# A nanobody against a Shewanella DUF6916 domain-containing protein

Target sequence: MKLYTINNLIALLGEHITLTDSQGSRLQLVIHSVEQGVQRVPEWEAFALYLLGQENIRVPQGSYLFEHPALGAETLFISPKSQLEYEIVFNRRVD

Starting nanobody: QVQLVESGGGLVQAGGSLRLSCVVSGSYFDSFVMGWYRQAPGKQRELVAAIVSDDTTNYVDSVKGRFTISKDNAKKTVYLQMNSLKPEDTADYFCNLKTKRSPYSKVWGQGTQVTVSS

Predicted starting complex, target first:
């Protein structure tokens, strides 16, 4: 998760990121937007990444492998927010 | 700064058609996704149609085959052609676009109201 920073994600807006499920099926989503959390707590960073999905495929809520050359490979929990929009929430301690 | 002005809404009978327009002022280049959202009373704003920079389009099931998103880069305008309108399509409609220069998508215009009567 080290490379999943707000600044790195903003630089990658519009690019595709690859999701791989436990069966090895791959899906591309678009890095759509980043939103900072409403509450700010010292020593903690909170933001959400929004991904644009594909109309013919629904991704159930769960953890999947995500890959992008500039972000590496990470297992992340994704939640559907609508038919086309998905959310990954980041909440981590900042050293 | 980007500004978005939606127009083309109105009152229409079920089965009718409307064409929504979204005029973009300010920077239009570097747009990578343009979308139409709708918000019915008491509901959250929901993306219903999107067009990506490679011209790929995506629609939610409830509008697929009835709505068409398109763009005219010369006019800096995004369109939503809505055919075979249903009372369930009644909502405020908003456009939005994503660019690297406006990465936080918190700015919304006033929208344009679509009311479909039975």
């Amino acid at each position: 998760m080290k490379l999943y920073t707000i600044n790195n994600l903003i630089a990658l807006l519009g690019e595709h990121i690859t999701l791989t499920d436990s069966q090895g099926s791959r899906l591309q989503l678009v890095i759509h937007s980043v939103e900072q959390g409403v509450q700010r707590v010292p020593e903690w960073e909170a933001f959400a990444l929004y991904l644009l999905g594909q109309e013919n495929i629904r991704v159930p809520q769960g953890s999947y492998l995500f890959e992008h050359p500039a972000l590496g490979a990470e297992t992340l929990f994704i939640s559907p927010k609508s038919q086309l929009e998905y959310e990954i929430v980041f909440n981590r301690r900042v050293d | 700064q980007v500004q978005l002005v939606e127009s083309g809404g109105g009152l229409v009978q079920a089965g009718g058609s409307l064409r929504l327009s979204c005029v973009v002022s300010g920077s239009y280049f570097d747009s990578f996704v343009m979308g139409w959202y709708r918000q019915a009373p008491g509901k959250q704003r929901e993306l219903v149609a999107a067009i990506v920079s490679d011209d790929t389009t995506n629609y939610v099931d409830s509008v697929k085959g009835r709505f068409t998103i398109s763009k005219d880069n010369a006019k800096k305008t995004v369109y939503l052609q809505m055919n075979s309108l249903k009372p369930e399509d009644t909502a405020d409609y908003f456009c939005n676009l994503k660019t690297k220069r406006s990465p936080y998508s918190k700015v919304w215009g006033q929208g344009t109201q679509v009311t479909v009567s039975s």

The site on this Shewanella protein combined a helix bearing I10 and A11, strand residues including H32 to V34, and loops presenting L13, L52, E55, R58, Q83 and L84. The starting nanobody met it with all three CDRs and part of its framework, where D61 and K64 formed salt bridges with target R58 and E55. Numbering is sequential along each chain and follows no antibody scheme. All structures and outcomes were computed, and none was measured in an experiment.

## Y104F/S105W

In the nanobody's CDR3, Y104 lay against target V34, while S105 grazed target S33. The mutant underperformed the starting design in silico. It could not be placed reliably on the target, leaving open whether the missing hydroxyls or the bulky indole mattered.

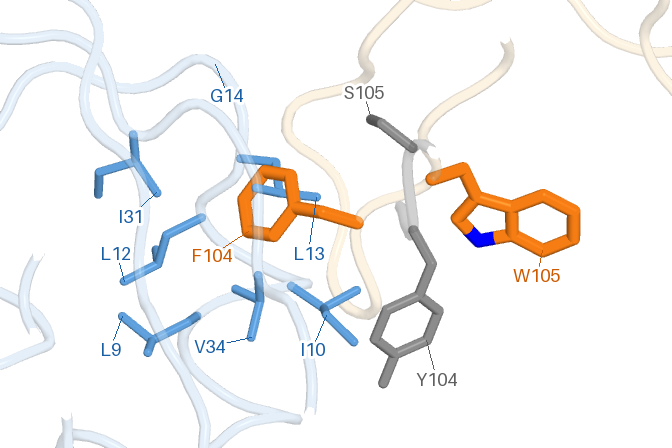
Y104F/S105W overlaid on the earlier pose near target I10, L13 and V34, with old side chains gray, new ones orange and target residues blue. Here and below, any dashes link polar atoms that lie close in one sampled model; the text follows the consensus of the predictions, so the two can differ.

## N58K/K100R

N58 in CDR2 rested on target L84, and K100 in CDR3 lay against target L13 while hydrogen-bonding to the backbone of A11. In silico, this pair underperformed the starting design, with no dependable pose. Arginine keeps lysine's charge but changes its hydrogen-bonding geometry, and the new lysine may have suited a leucine neighbor poorly.

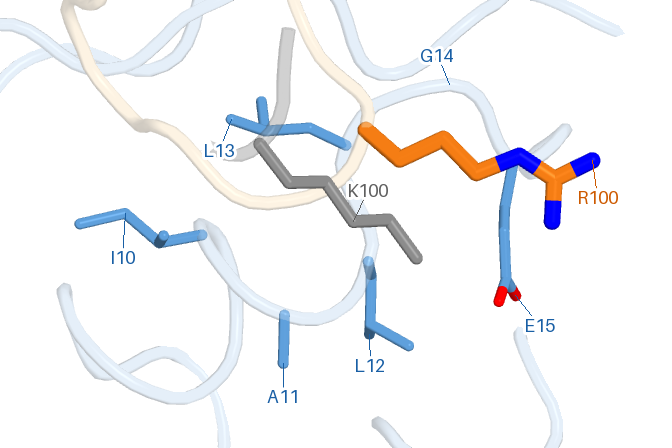
K100R overlaid on the earlier pose beside target A11 and L13.

## F32W/A50W

F32 in CDR1 covered target L13, G14 and H32, and A50 in CDR2 touched target L52. The double tryptophan mutant underperformed in silico. Its placement was uncertain, but crowding was plausible, since even an alanine methyl at position 50 already reached the target.

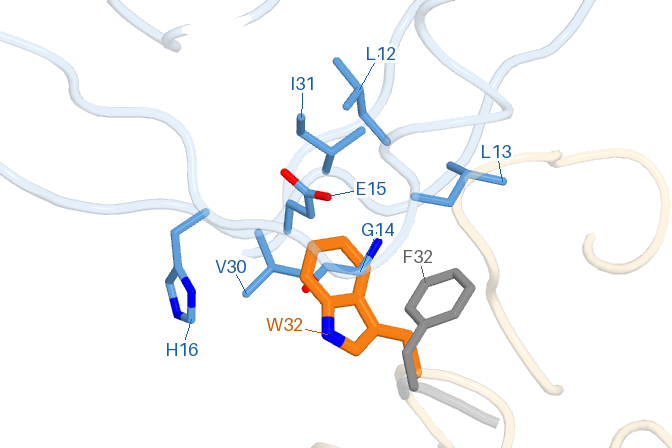
F32W overlaid on the earlier pose near target L13, G14 and E15.

## F32L/N58D

These substitutions replaced the CDR1 ring lying over target L13, G14 and H32 and the CDR2 amide beside target L84. The result underperformed the starting design in silico and lacked a trustworthy pose. Leucine offers less flat surface than phenylalanine, and aspartate may have been unwelcome near target E55.

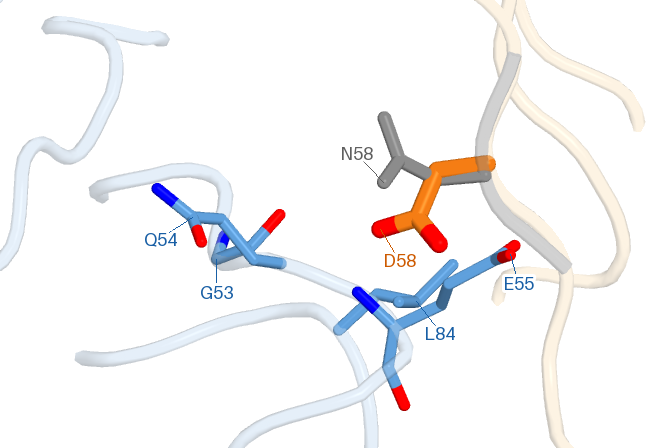
N58D overlaid on the earlier pose near target E55 and L84.

## F32L/T57Y

The same replacement of F32, the neighbor of target L13, G14 and H32, was combined with tyrosine at CDR2 T57, which only brushed target E55. This mutant also underperformed in silico, without a settled pose. The shared F32L was a reasonable suspect, although it was never tested alone.

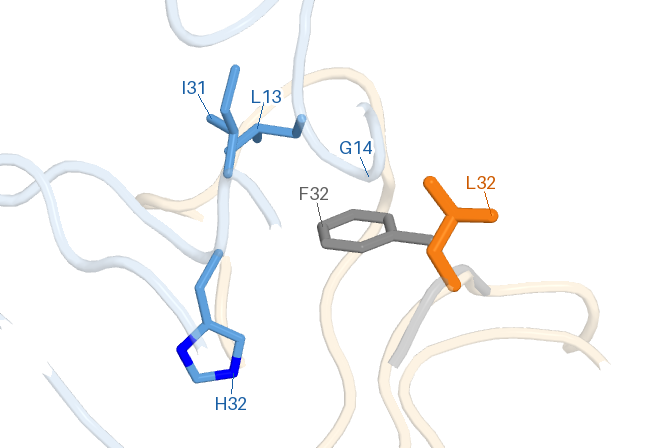
F32L overlaid on the earlier pose beside target L13, G14 and H32.

## V52L/N58A

Both substitutions lay in CDR2, where V52 made marginal contact with target L52 and N58 leaned on target L84. The mutant outperformed the starting design in silico and became the running best.

The new leucine reached target V30, whereas A58 only skimmed target E55 and L84, and binder A50 drew back from target L52. The gain could have come from the new hydrophobic contact or from removing a polar amide beside a leucine.

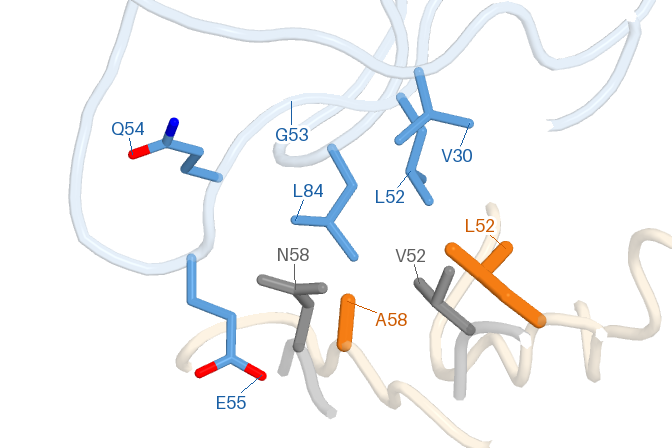
V52L/N58A with target V30, L52, E55 and L84.

## Y59A/Y104H

Y59 in CDR2 hydrogen-bonded through its backbone to target E55, and Y104 in CDR3 now rested on target I10. In silico the mutant was level with the running best, and it was not carried forward.

H104 kept the contact with I10, suggesting that another ring could serve there. A59 lost the hydrogen bond and made only faint contacts with target E55, Q83 and L84. Neither tyrosine seemed indispensable, though opposing effects might have cancelled.

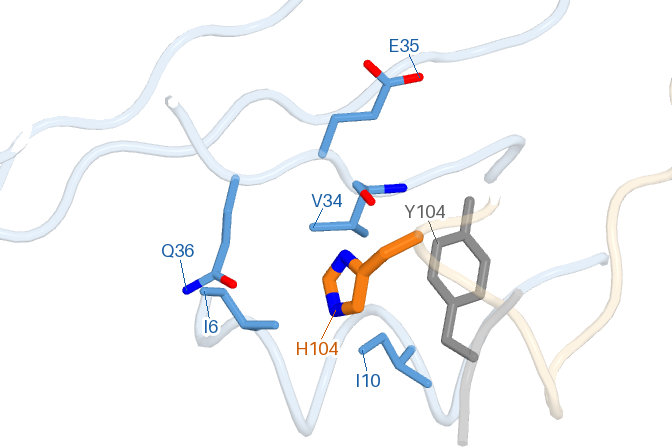
Y104H near target I10 and V34, with the previous binder overlaid on the new pose.

## Y59T/K106R

Here threonine replaced Y59, the backbone partner of target E55, and arginine replaced CDR3 K106, which lay against target E35. The mutant underperformed the running best in silico. No reliable pose emerged, and because arginine preserved the positive charge beside E35, simple electrostatics did not explain the decline.

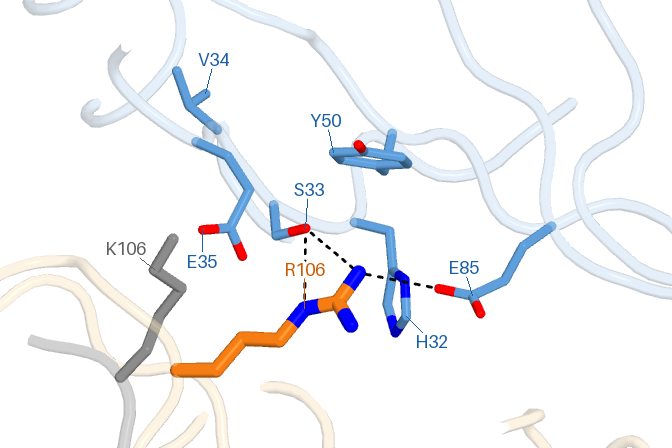
K106R near target S33, V34 and E35.

## L52E/Y59L

In CDR2, L52 was in contact with target V30, and Y59 supplied the backbone hydrogen bond to target E55. This combination underperformed by a wide margin in silico and gave no credible pose. A carboxylate against valine would shed water without gaining a polar partner, making L52E a plausible cause, though Y59L may have contributed.

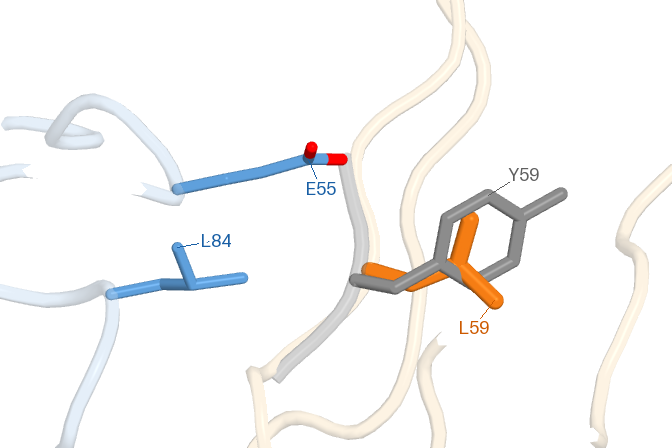
Y59L overlaid on the earlier pose near target E55 and L84.

## A50L/K106D

A50 in CDR2 was just within reach of target L52, while K106 in CDR3 adjoined target E35. In silico the mutant greatly underperformed the running best, and its position on the target was unresolved. Aspartate may have been repelled by E35, and leucine, like tryptophan before it, may have been too large for position 50.

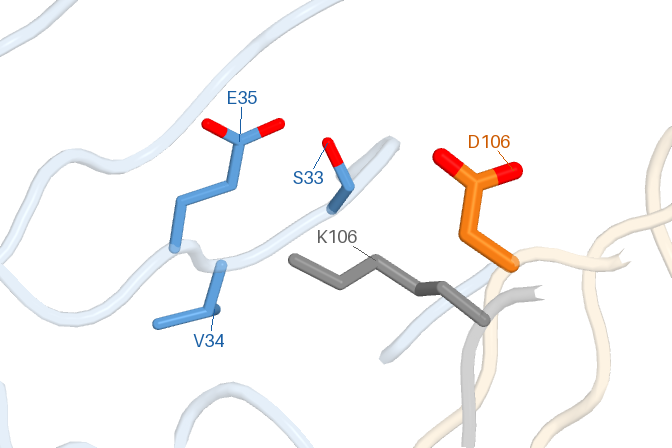
K106D beside target S33, V34 and E35.

## A58G/P103G

A58 in CDR2 lightly touched target E55 and L84, and P103 in CDR3 had no persistent target contact in the running best. With glycine at both positions, the nanobody underperformed in silico and could not be docked with confidence. So little direct contact was at stake that added backbone flexibility seemed a likelier explanation.

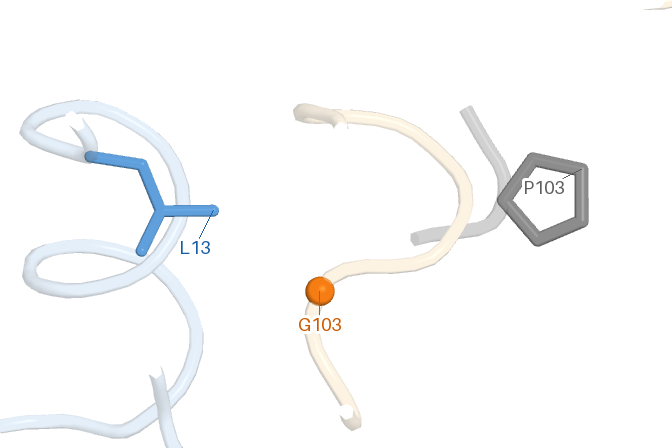
P103G overlaid on the earlier pose near target L13.

## F32L/A50G

By this stage CDR1 F32 only grazed target L13, as CDR2 A50 did target L52. The mutant underperformed the running best in silico.

L32 settled against target L13, while G50 had no lasting contact. Losing the alanine methyl may have outweighed that new packing, or the phenylalanine may have helped shape CDR1. The contacts did not decide between these readings.

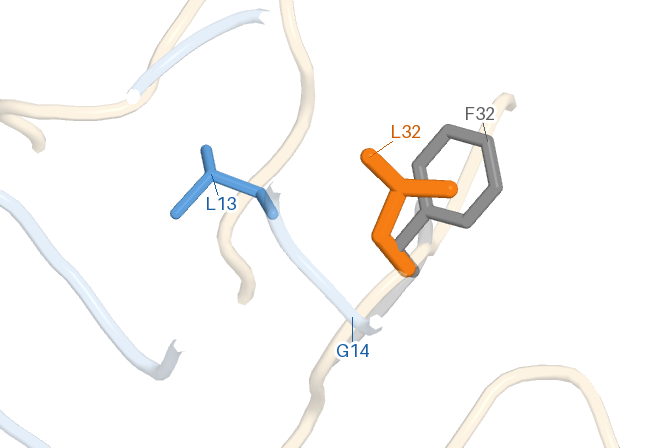
F32L beside target L13 and G14.

## Y59T/K98L

Threonine at CDR2 Y59, whose backbone bonded to target E55, was paired with leucine at CDR3 K98, which lay across target H32 and S33. The mutant underperformed severely in silico, with no convincing pose. The drop exceeded that of Y59T/K106R, hinting that a branched, nonpolar side chain was a poor replacement for lysine over these polar residues.

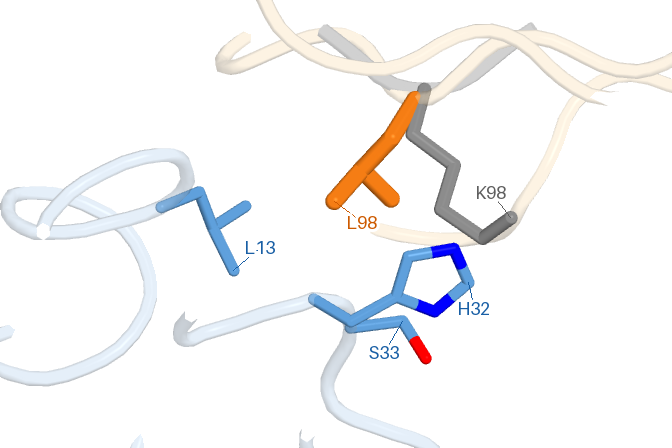
K98L near target L13, H32 and S33.

## V33G/T57D

V33 in CDR1 pressed against target H32, and T57 in CDR2 sat at the fringe of target E55. A large in silico loss followed, the mutant underperforming the running best and finding no well-defined pose. Glycine removed the side chain that met H32, and aspartate brought like charges together, so either could have been responsible.

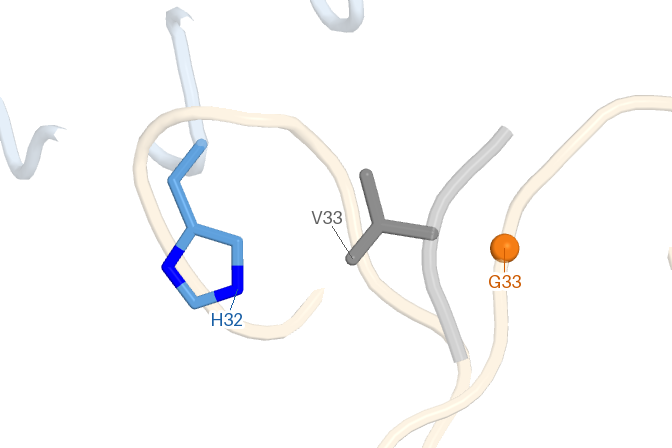
V33G overlaid on the earlier pose beside target H32.

## S31K/L52V

S31 in CDR1 had no regular partner on the target, and L52 in CDR2, which touched target V30, was returned to its original valine. The mutant outperformed the running best by a wide margin in silico and took its place.

K31 came into light contact with target L13 and E15, and V52 met both target G14 and V30. Elsewhere, binder A50 regained its packing on target L52, and binder D54 formed a hydrogen bond to target H16. The lysine probably complemented the acidic E15, while the smaller valine may have let CDR2 sit closer. The reversion also showed that leucine at position 52 was not needed for an improved design.

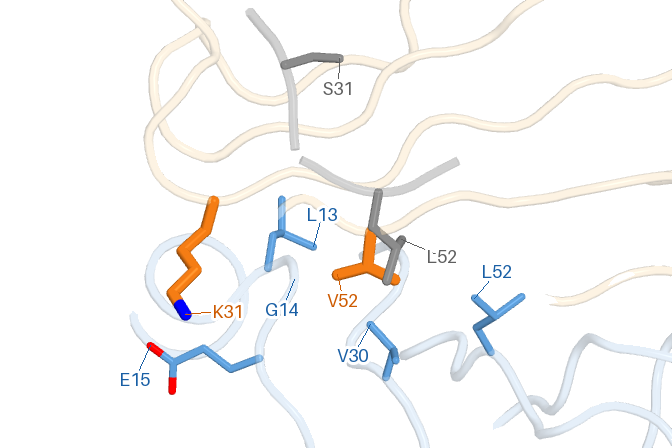
S31K/L52V with target L13, G14, E15, V30 and L52.

## P103W/Y104R

In CDR3, P103 still lacked a stable contact, whereas Y104 lay on target I10 and V34 and hydrogen-bonded to the backbone of V34 and E35. In silico, the mutant outperformed the running best and replaced it.

W103 spread across target I6, I10, V34 and Q36, and R104 hydrogen-bonded to Q36. The indole appeared to take over and extend the tyrosine's hydrophobic role, leaving arginine to engage a polar neighbor. Their separate contributions remained unknown.

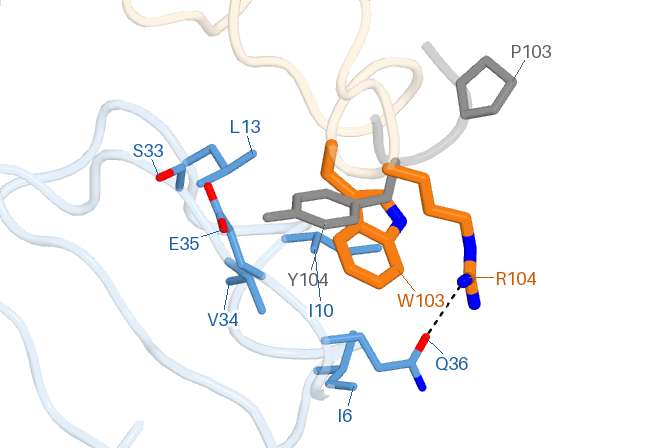
P103W/Y104R with target I6, I10, V34 and Q36.

## The resulting design and the target's preferences

The best design overall carried S31K/N58A/P103W/Y104R and far outperformed the starting nanobody in silico, with a confidently predicted interface.

Final sequence: QVQLVESGGGLVQAGGSLRLSCVVSGSYFDKFVMGWYRQAPGKQRELVAAIVSDDTTAYVDSVKGRFTISKDNAKKTVYLQMNSLKPEDTADYFCNLKTKRSWRSKVWGQGTQVTVSS

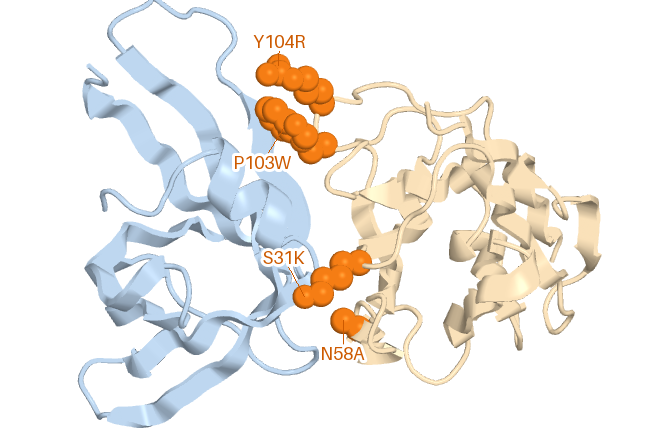
The whole final complex, with the target pale blue, the nanobody pale orange and side chains that differ from the start as orange spheres.

The predictions favored a large aromatic residue at binder position 103, covering target I6, I10 and V34, with a hydrogen-bond donor at 104 for Q36. They also favored lysine at 31, which formed a salt bridge with target E15 in the final model. CDR2 did best with compact nonpolar residues: A50 against target L52, V52 against G14 and V30, and A58 against L84. Binder D54 and T56 met target H16.

Other contacts persisted from the start. Binder V33 and K98 lay on target H32, and the backbone of Y59 bonded to target E55. In the framework, which was never varied, L47 and V60 flanked target L84, and D61 and K64 kept their salt bridges to target R58 and E55.

The predictions disfavored mutants with bulk at binder position 50, new acidic residues facing target V30, E35 or E55, glycine at 33, 50, 58 or 103, or replacements for F32 or K98. Because every substitution came with a partner, these cautions applied more firmly to the pairs than to any single residue.